Engineer: What surface does this antibody Fv cover on its target, a TIGR03067 domain-containing protein from Gemmataceae?

The target sequence is MTPIAYALSVLFTLAALTAEPDSELTEFQGVWVIAEASLAGRDHLDDFKGMTLTVTDSKYQIDFKENSDKGALKIDATKKPKQIDLTTSRAGPFKGRTLPGIYEFKGGTVVLCLNSEKPDRPSAFEAKEKTPIMLLTFRREKK

The starting design is VH: QVQLVQSGAEVKKPGSSVKVSCKASGGSDKSSVIHWVRQAPGQGLEWIGRIDTKSGNTNYNQKFKGRATITADKSTSTAYMELSSLRSEDTAVYYCARFDFVFLRLKDYWGQGTLVTVSS VL: QIQLTQSPSSLSASVGDRVTITCSASSSVSSVYWYQQKPGKAPKAWIYYTYNLLSGVPSRFSGSGSGTDYTLTISSLQPEDFATYYCQQKYNYLWTFGGGTKVEIK

Here is the predicted structure of the unmutated complex.
């Protein structure tokens, strides 16, 4: 075993393991402010005005009035649509429960489509009437 | 699991005061807002007020300002609602309630209710 | 303070009937909540943000409306649906309940 051949194999393997899917996680980093909200096929932005999403590494925090939620953020950018899971760590009845969803970045915004109640992942960016699907657009916070 | 347990039924005379307690059990580590709602026999729900147990901030239905006082004791996880200058119209079941709102998921918790009877 | 007026105050209906309950606000609100209450029991949240069913609420329930006018509809009434229904609004952390609608067996 030559040191050079082993070192090149390790570097190539690490580069392949660290590439691409996590570049989207880097794009998620920072503070996002709610810009659009659709529930049950209706516009609800006024109900959620002031909501923020903060992403730090693989963790999220949602703040809204006197409420907050935090937990693990997991993405899979290799799927179509790209997938996101939000798993709350907040104490209470929802601890450890996952909101499955899909996401897309669009010109300084991120669109999240999440199933708020059931484990079924949304297949399209639409909050249909009589479903628990939430369609949320966040805009990156300006300084 | 969050469970709200209220103090027992009370019989009061007009002009007196009542203090109903609401003890939360089960873990919660976030802003905990307790609401108080009453229901007179055969009547609808009537909101009395709320307390944010972390900040101590309160809000009251204007109808009850000056008579209702909502407090909390963080060391015992207990909220209190005191109603003074009682009248027969204050005869009702008094509920405490908490609403856990986690990223648009809602779970409500209600105490079992406390019957307060105001009679001479 | 916003007032909520529910209509009707009571109604009689048979199993299988379509039931519609209205809630009118004295000024525009962004959404309403609905509660179900059975005799001798505490209320339960039923619909939040006008349209969204709580977990375990049957799909025969729906909410609609905007501005000042809101409705709760039961598409095909079932025996377990006989209860009193309340609308509510939460503007500026101040709650207002409607007067309630009692749904009774015909």
């Amino acid at each position: 075993m030559t040191p050079i051949a082993y070192a090149l194999s390790v570097l190539f393997t690490l580069a392949a393991l660290t590439a691409e899917p996590d570049s989207e996680l880097t794009e998620f980093q920072g503070v996002w402010v709610i810009a659009e909200a659709s529930l049950a096929g209706r516009d609800h932005l006024d109900d959620f005005k002031g909501m923020t999403l903060t992403v730090t590494d693989s963790k999220y925090q949602i703040d809204f009035k006197e409420n907050s939620d935090k937990g693990a953020l997991k993405i899979d950018a290799t799927k179509k649509p790209k997938q996101i899971d939000l798993t709350t760590s907040r104490a209470g009845p929802f601890k450890g429960r996952t909101l499955p969803g899909i996401y897309e970045f669009k010109g300084g915004t991120v669109v999240l489509c999440l199933n708020s109640e059931k484990p079924d992942r949304p297949s399209a960016f639409e909050a249909k009437e009589k479903t628990p699907i939430m369609l949320l657009t966040f805009r990156r916070e300006k300084k | 699991q969050v469970q709200l347990v209220q103090s027992g039924a009370e019989v009061k005379k007009p002009g007196s005061s009542v203090k109903v307690s609401c003890k939360a059990s089960g873990g919660s580590d976030k802003s905990s807002v307790i609401h108080w709602v009453r229901q007179a026999p055969g009547q609808g729900l009537e909101w009395i007020g709320r307390i944010d147990t972390k900040s101590g901030n309160t809000n009251y239905n204007q109808k009850f300002k000056g008579r209702a006082t909502i407090t909390a004791d963080k060391s015992t996880s207990t909220a209190y609602m005191e109603l003074s200058s009682l009248r027969s119209e204050d005869t009702a079941v008094y509920y405490c309630a908490r609403f856990d709102f986690v990223f648009l998921r809602l779970k409500d918790y209600w105490g079992q209710g406390t019957l307060v009877t105001v009679s001479s | 303070q916003i007032q909520l007026t529910q209509s009707p105050s009571s109604l009689s209906a048979s199993v299988g009937d379509r039931v519609t309950i209205t809630c009118s606000a004295s000024s525009s609100v962004s959404s309403v909540y609905w509660y179900q209450q059975k005799p001798g029991k505490a209320p339960k949240a039923w619909i939040y943000y006008t349209y969204n069913l709580l977990s375990g609420v049957p799909s025969r329930f729906s909410g609609s409306g905007s501005g000042t006018d809101y409705t709760l509809t039961i598409s095909s009434l079932q025996p377990e649906d006989f209860a009193t229904y309340y609308c509510q609004q939460k503007y500026n952390y101040l709650w207002t309940f409607g007067g309630g609608t009692k749904v009774e067996i015909k």

Analyst: It covers largely hydrophobic strands, bordered by a short helical stretch and loops rich in charged residues. All structures and binding changes here are computed predictions, not measurements. Numbering runs sequentially along each chain.

Engineer: What does light-chain Y49N do in CDR-L2?

Analyst: It scores below the starting design. Tyr49 rests against target Leu39, Asp47 and Phe48, whereas the asparagine variant cannot be placed reliably. A small polar side chain probably cannot replace the ring's packing.

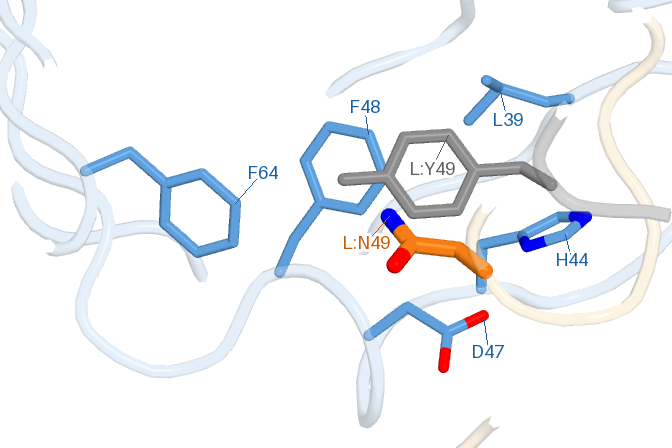
Light-chain Y49N, with the old side chain gray, the new one orange, and target residues including Leu39, Asp47 and Phe48 blue. Only one of the repeated predictions is pictured each time, with dashes for its possible hydrogen bonds; the text follows the consensus of the predictions, so the two can differ.

Engineer: And heavy-chain K30D, in CDR-H1?

Analyst: It is predicted to strengthen binding and becomes the parent sequence. Lys30 lies against target Arg90 and near Lys70, both positive like itself. Aspartate only grazes them, so relief of repulsion is the likely benefit.

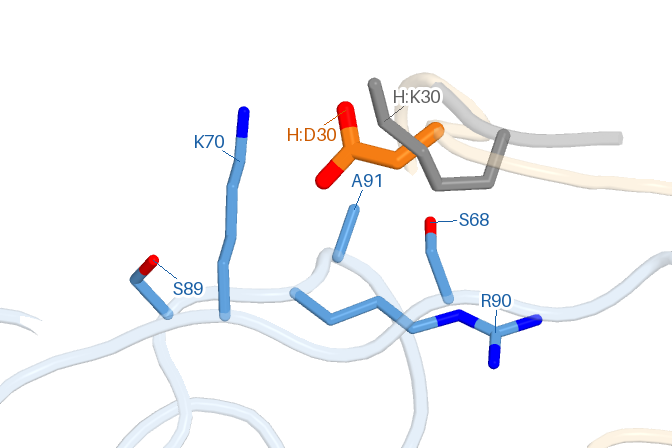
Heavy-chain K30D beside target Lys70 and Arg90.

Engineer: What about heavy-chain D30G at the same position?

Analyst: Predicted affinity is about the same, and Asp30 stays. Glycine retains just a faint contact with target Arg90, suggesting that losing lysine matters more than gaining an acid.

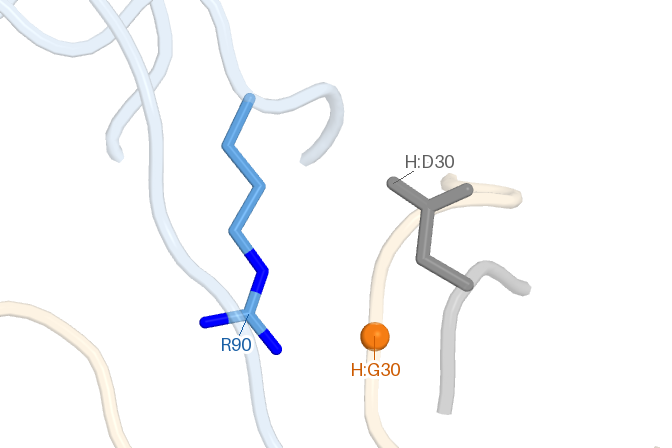
Heavy-chain D30G near target Arg90, with the old binder laid onto the new pose.

Engineer: How does heavy-chain F103N fare in CDR-H3?

Analyst: It scores above the parent sequence and is carried forward. Phe103 contacts target Leu86 and Leu99. Asparagine contacts Thr88 and Leu99, and its backbone hydrogen-bonds to target Asp69. The loop may settle better without the bulky ring.

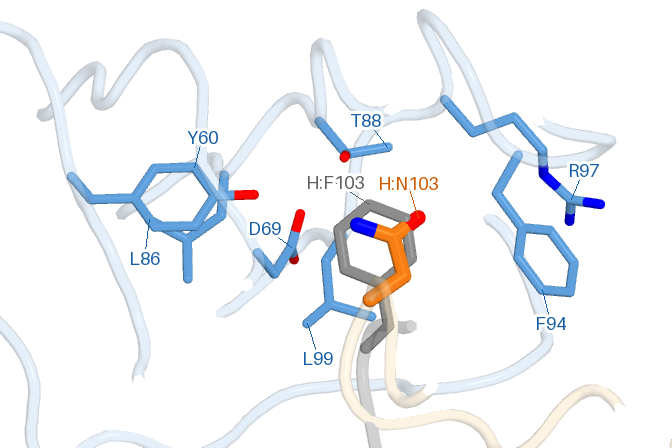
Heavy-chain F103N among target Asp69, Leu86, Thr88 and Leu99.

Engineer: And heavy-chain R105P, further along that loop?

Analyst: Predicted affinity is lower, so Arg105 stays. Although near target Arg97, it lies against Phe94, Ser116 and Glu117 and hydrogen-bonds to the Ser116 backbone. Proline trades these for target Met134, and the pose shifts, perhaps because its ring constrains the loop.

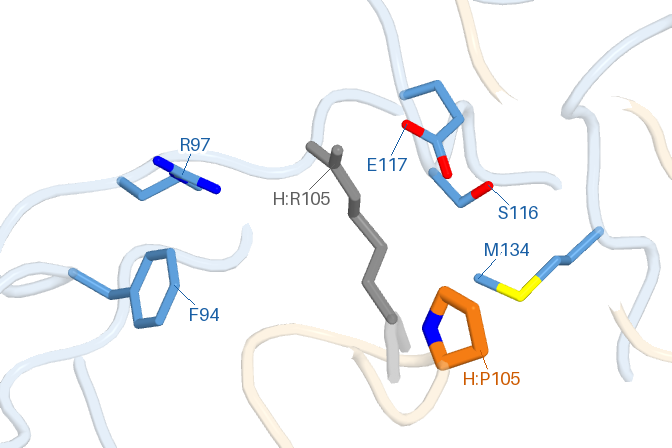
Heavy-chain R105P with target Phe94, Ser116, Glu117 and Met134.

Engineer: What happens with heavy-chain L104R/Y109N, both in CDR-H3?

Analyst: The pair scores far below the parent sequence and is dropped. Leu104 nestles among target Leu99, Met134 and Leu136, while Tyr109 meets target Pro93. The variant has no dependable pose. Burying a charge among hydrophobic residues could be costly, but neither mutation is tested alone.

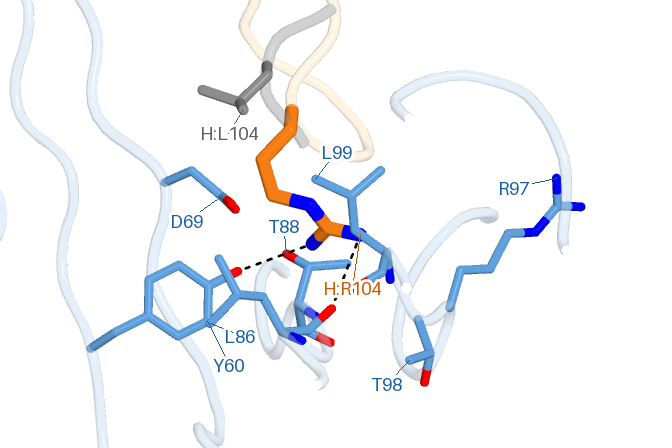
Heavy-chain L104R with target Asp69, Leu86, Arg97 and Leu99.

Engineer: How about G27N/S31D, in heavy-chain CDR-H1 and light-chain CDR-L1 respectively?

Analyst: It is predicted to weaken binding greatly, and neither is kept. Heavy-chain position 27 only skims target Ala91 either way. Light-chain Ser31 hydrogen-bonds to target Asp47, whereas aspartate sets two negative charges together. Heavy-chain Arg50 also loses its salt bridge to target Glu66. Repulsion is a plausible cause, though the mutations' effects are not separated.

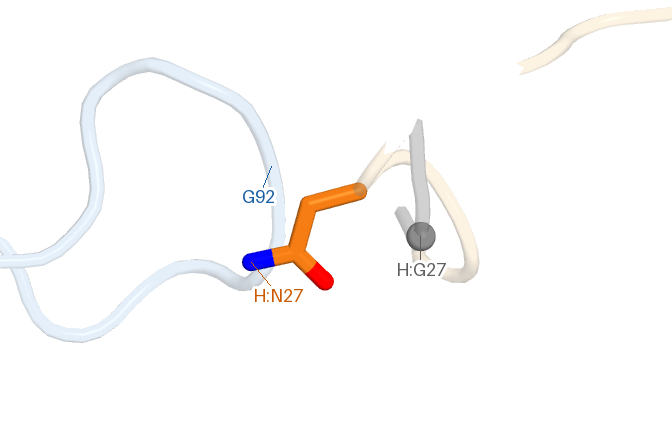
Heavy-chain G27N near target Gly92, with the old binder laid onto the new pose.

Engineer: And light-chain S31T/Y51V?

Analyst: This variant scores below the parent sequence, which stands. Threonine touches target Asp47 without serine's hydrogen bond. In CDR-L2, Tyr51 lies against target Arg42 and His44, while valine meets Leu39 and Ala40 instead. Either loss could be responsible.

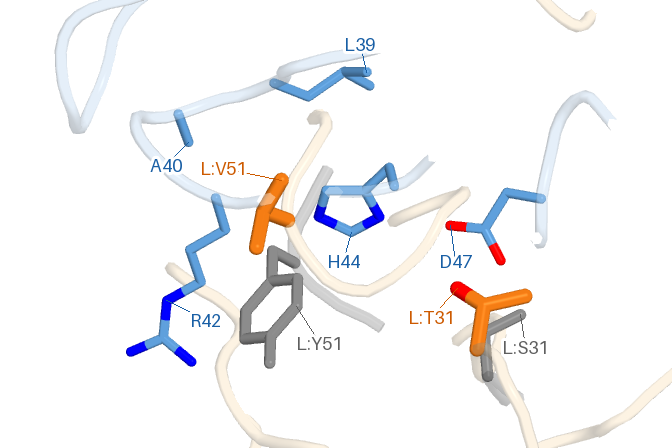
Light-chain S31T/Y51V with target Leu39, Ala40, Arg42, His44 and Asp47.

Engineer: What does heavy-chain R50T do in CDR-H2?

Analyst: Predicted affinity is lower, so arginine remains. Arg50 forms a salt bridge with target Glu66. Threonine, short and neutral, makes no lasting target contact, which probably explains the drop.

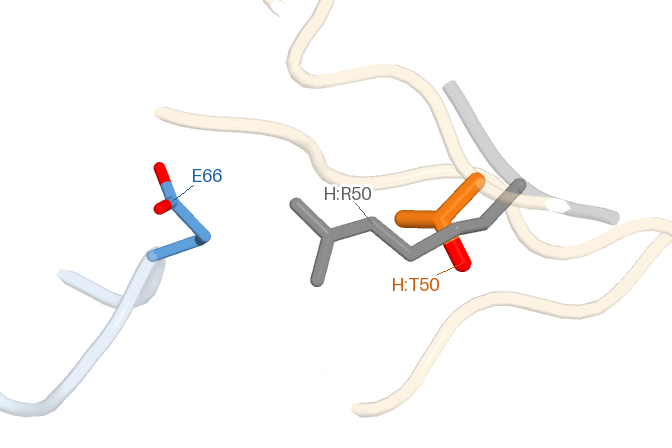
Heavy-chain R50T beside target Glu66.

Engineer: And heavy-chain G27S?

Analyst: It scores about level with the parent sequence and is not adopted. Glycine and serine both merely brush target Ala91, consistent with a peripheral position.

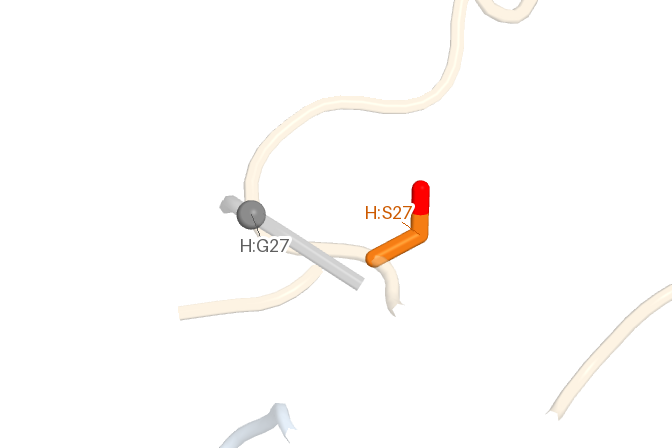
Heavy-chain G27S, with the old binder laid onto the new pose and no target residue close enough to draw.

Engineer: What about heavy-chain S32P/D52N, spanning CDR-H1 and CDR-H2?

Analyst: Predicted affinity is much higher, and both join the parent sequence. Asp52 sits near target Glu66, acid against acid, whereas neutral asparagine hydrogen-bonds to it. Position 32 hardly reaches Glu66 as serine or proline. Exchanging repulsion for a hydrogen bond is an appealing explanation, but proline may also shape its loop, so the credit belongs to the pair.

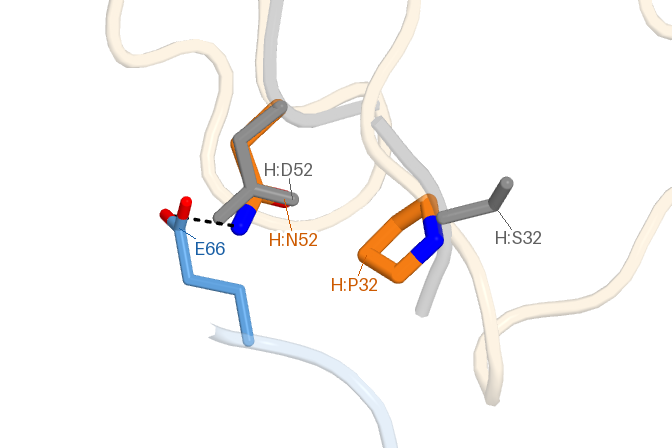
Heavy-chain S32P/D52N around target Glu66.

Engineer: How does heavy-chain D100E fare in CDR-H3?

Analyst: Predicted binding is essentially unchanged, and Asp100 stays. Both acids form a salt bridge with target Arg90, so the extra length seems tolerated, although neighboring contacts rearrange.

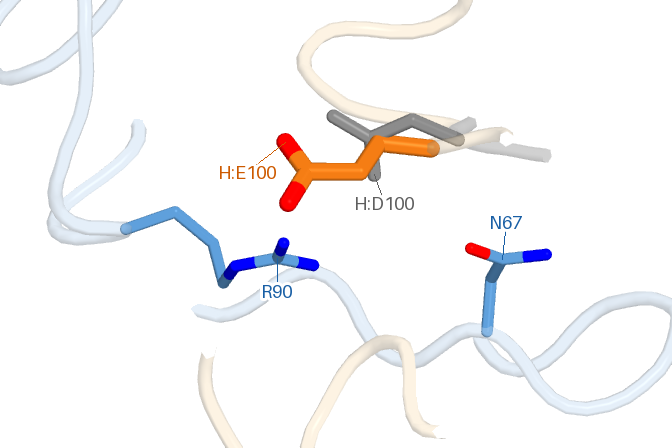
Heavy-chain D100E with target Asn67 and Arg90.

Engineer: And light-chain Y49R?

Analyst: It scores far below the parent sequence and is discarded. Arginine touches target Asp47 and Phe48 just as tyrosine does, so the contacts do not explain the loss. Taken with Y49N, it suggests a preference for the aromatic ring.

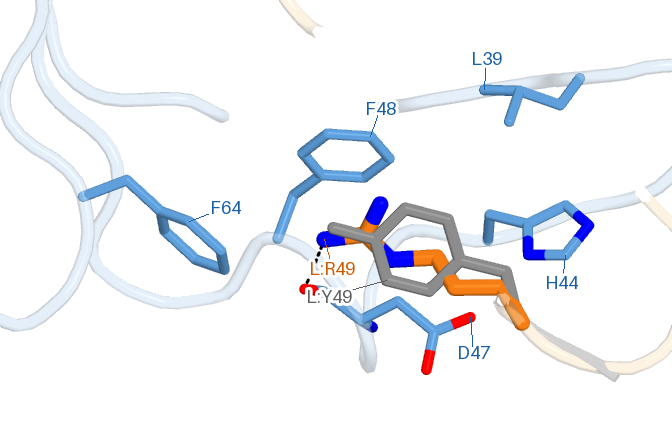
Light-chain Y49R beside target Asp47 and Phe48.

Engineer: What does light-chain N52D do in the same loop?

Analyst: It is predicted to weaken binding, so asparagine stays. Both side chains lie against target Leu39, where a charge may be less welcome than a neutral amide. Heavy-chain Phe99 also loses its backbone hydrogen bond to target Asn67.

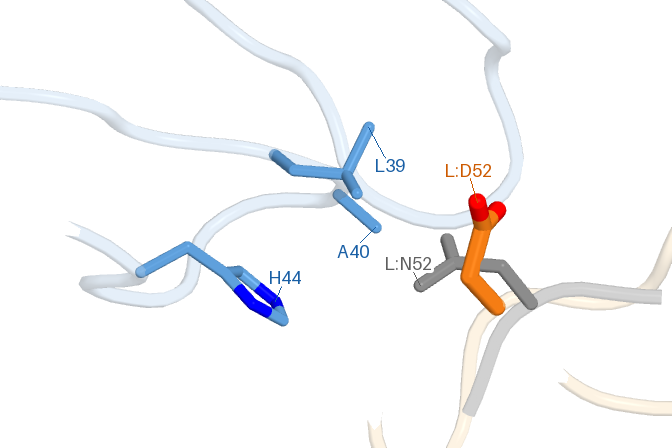
Light-chain N52D with target Leu39, Ala40 and His44.

Engineer: And heavy-chain N103L?

Analyst: This scores above the parent sequence and replaces it. Leucine keeps the backbone hydrogen bond to target Asp69 and the contacts with Thr88, Arg97 and Leu99, while adding Leu86. Since asparagine itself outscores phenylalanine, hydrophobicity seems to help only when the shape fits.

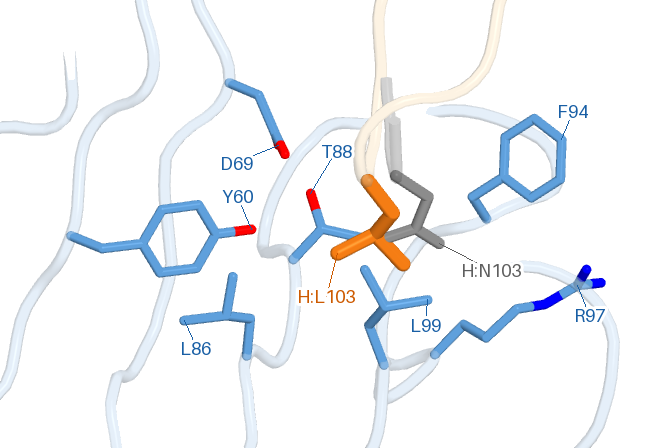
Heavy-chain N103L among target Asp69, Leu86, Thr88, Arg97 and Leu99.

Engineer: What about heavy-chain S31Y, in CDR-H1?

Analyst: Predicted affinity is much lower, and serine is retained. Ser31 hydrogen-bonds to target Asn67 and Arg90, which tyrosine scarcely contacts. Heavy-chain Phe99 loses its bond to Asn67 too. The ring is probably too large for this polar spot.

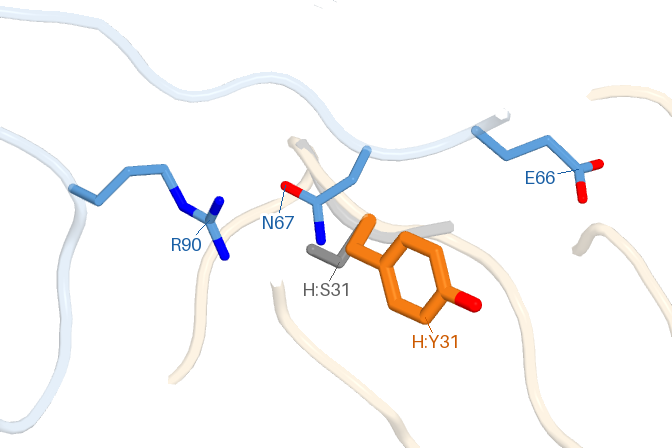
Heavy-chain S31Y with target Glu66, Asn67 and Arg90.

Engineer: Which design ranks highest overall?

Analyst: The one carrying heavy-chain K30D/S32P/D52N/F103L, with the light chain unchanged. It scores far above the start, and its interface is predicted with confidence.

Its sequence is VH: QVQLVQSGAEVKKPGSSVKVSCKASGGSDDSPVIHWVRQAPGQGLEWIGRINTKSGNTNYNQKFKGRATITADKSTSTAYMELSSLRSEDTAVYYCARFDFVLLRLKDYWGQGTLVTVSS VL: QIQLTQSPSSLSASVGDRVTITCSASSSVSSVYWYQQKPGKAPKAWIYYTYNLLSGVPSRFSGSGSGTDYTLTISSLQPEDFATYYCQQKYNYLWTFGGGTKVEIK

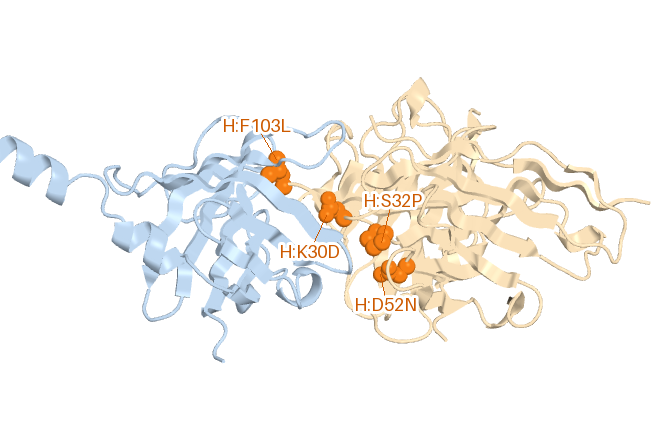
The final complex, with the target pale blue, the binder pale orange and side chains that differ from the start as orange spheres.

Engineer: So what does this target want from a binder?

Analyst: The predictions favor a hydrophobic CDR-H3 tip, heavy-chain Phe101 through Leu104, against the target's strands, with leucine preferred at 103 and Arg105 alongside. They also favor light-chain Tyr49 against target Phe48 and, less certainly, light-chain Ser31 bonding to target Asp47.

Around that core, they favor complementary polar groups. Heavy-chain Arg50 and Asn52 suit target Glu66, while a small heavy-chain Ser31 and an acid at 100 suit target Arg90. Heavy-chain Asp30 forms salt bridges with target Lys70 and Arg90 in the final model, though glycine scores similarly in an earlier parent sequence.

The modelled outcomes argue against like charges facing target Lys70 and probably Asp47 and Glu66, new charges on hydrophobic patches, bulk at heavy-chain 31 and proline at heavy-chain 105.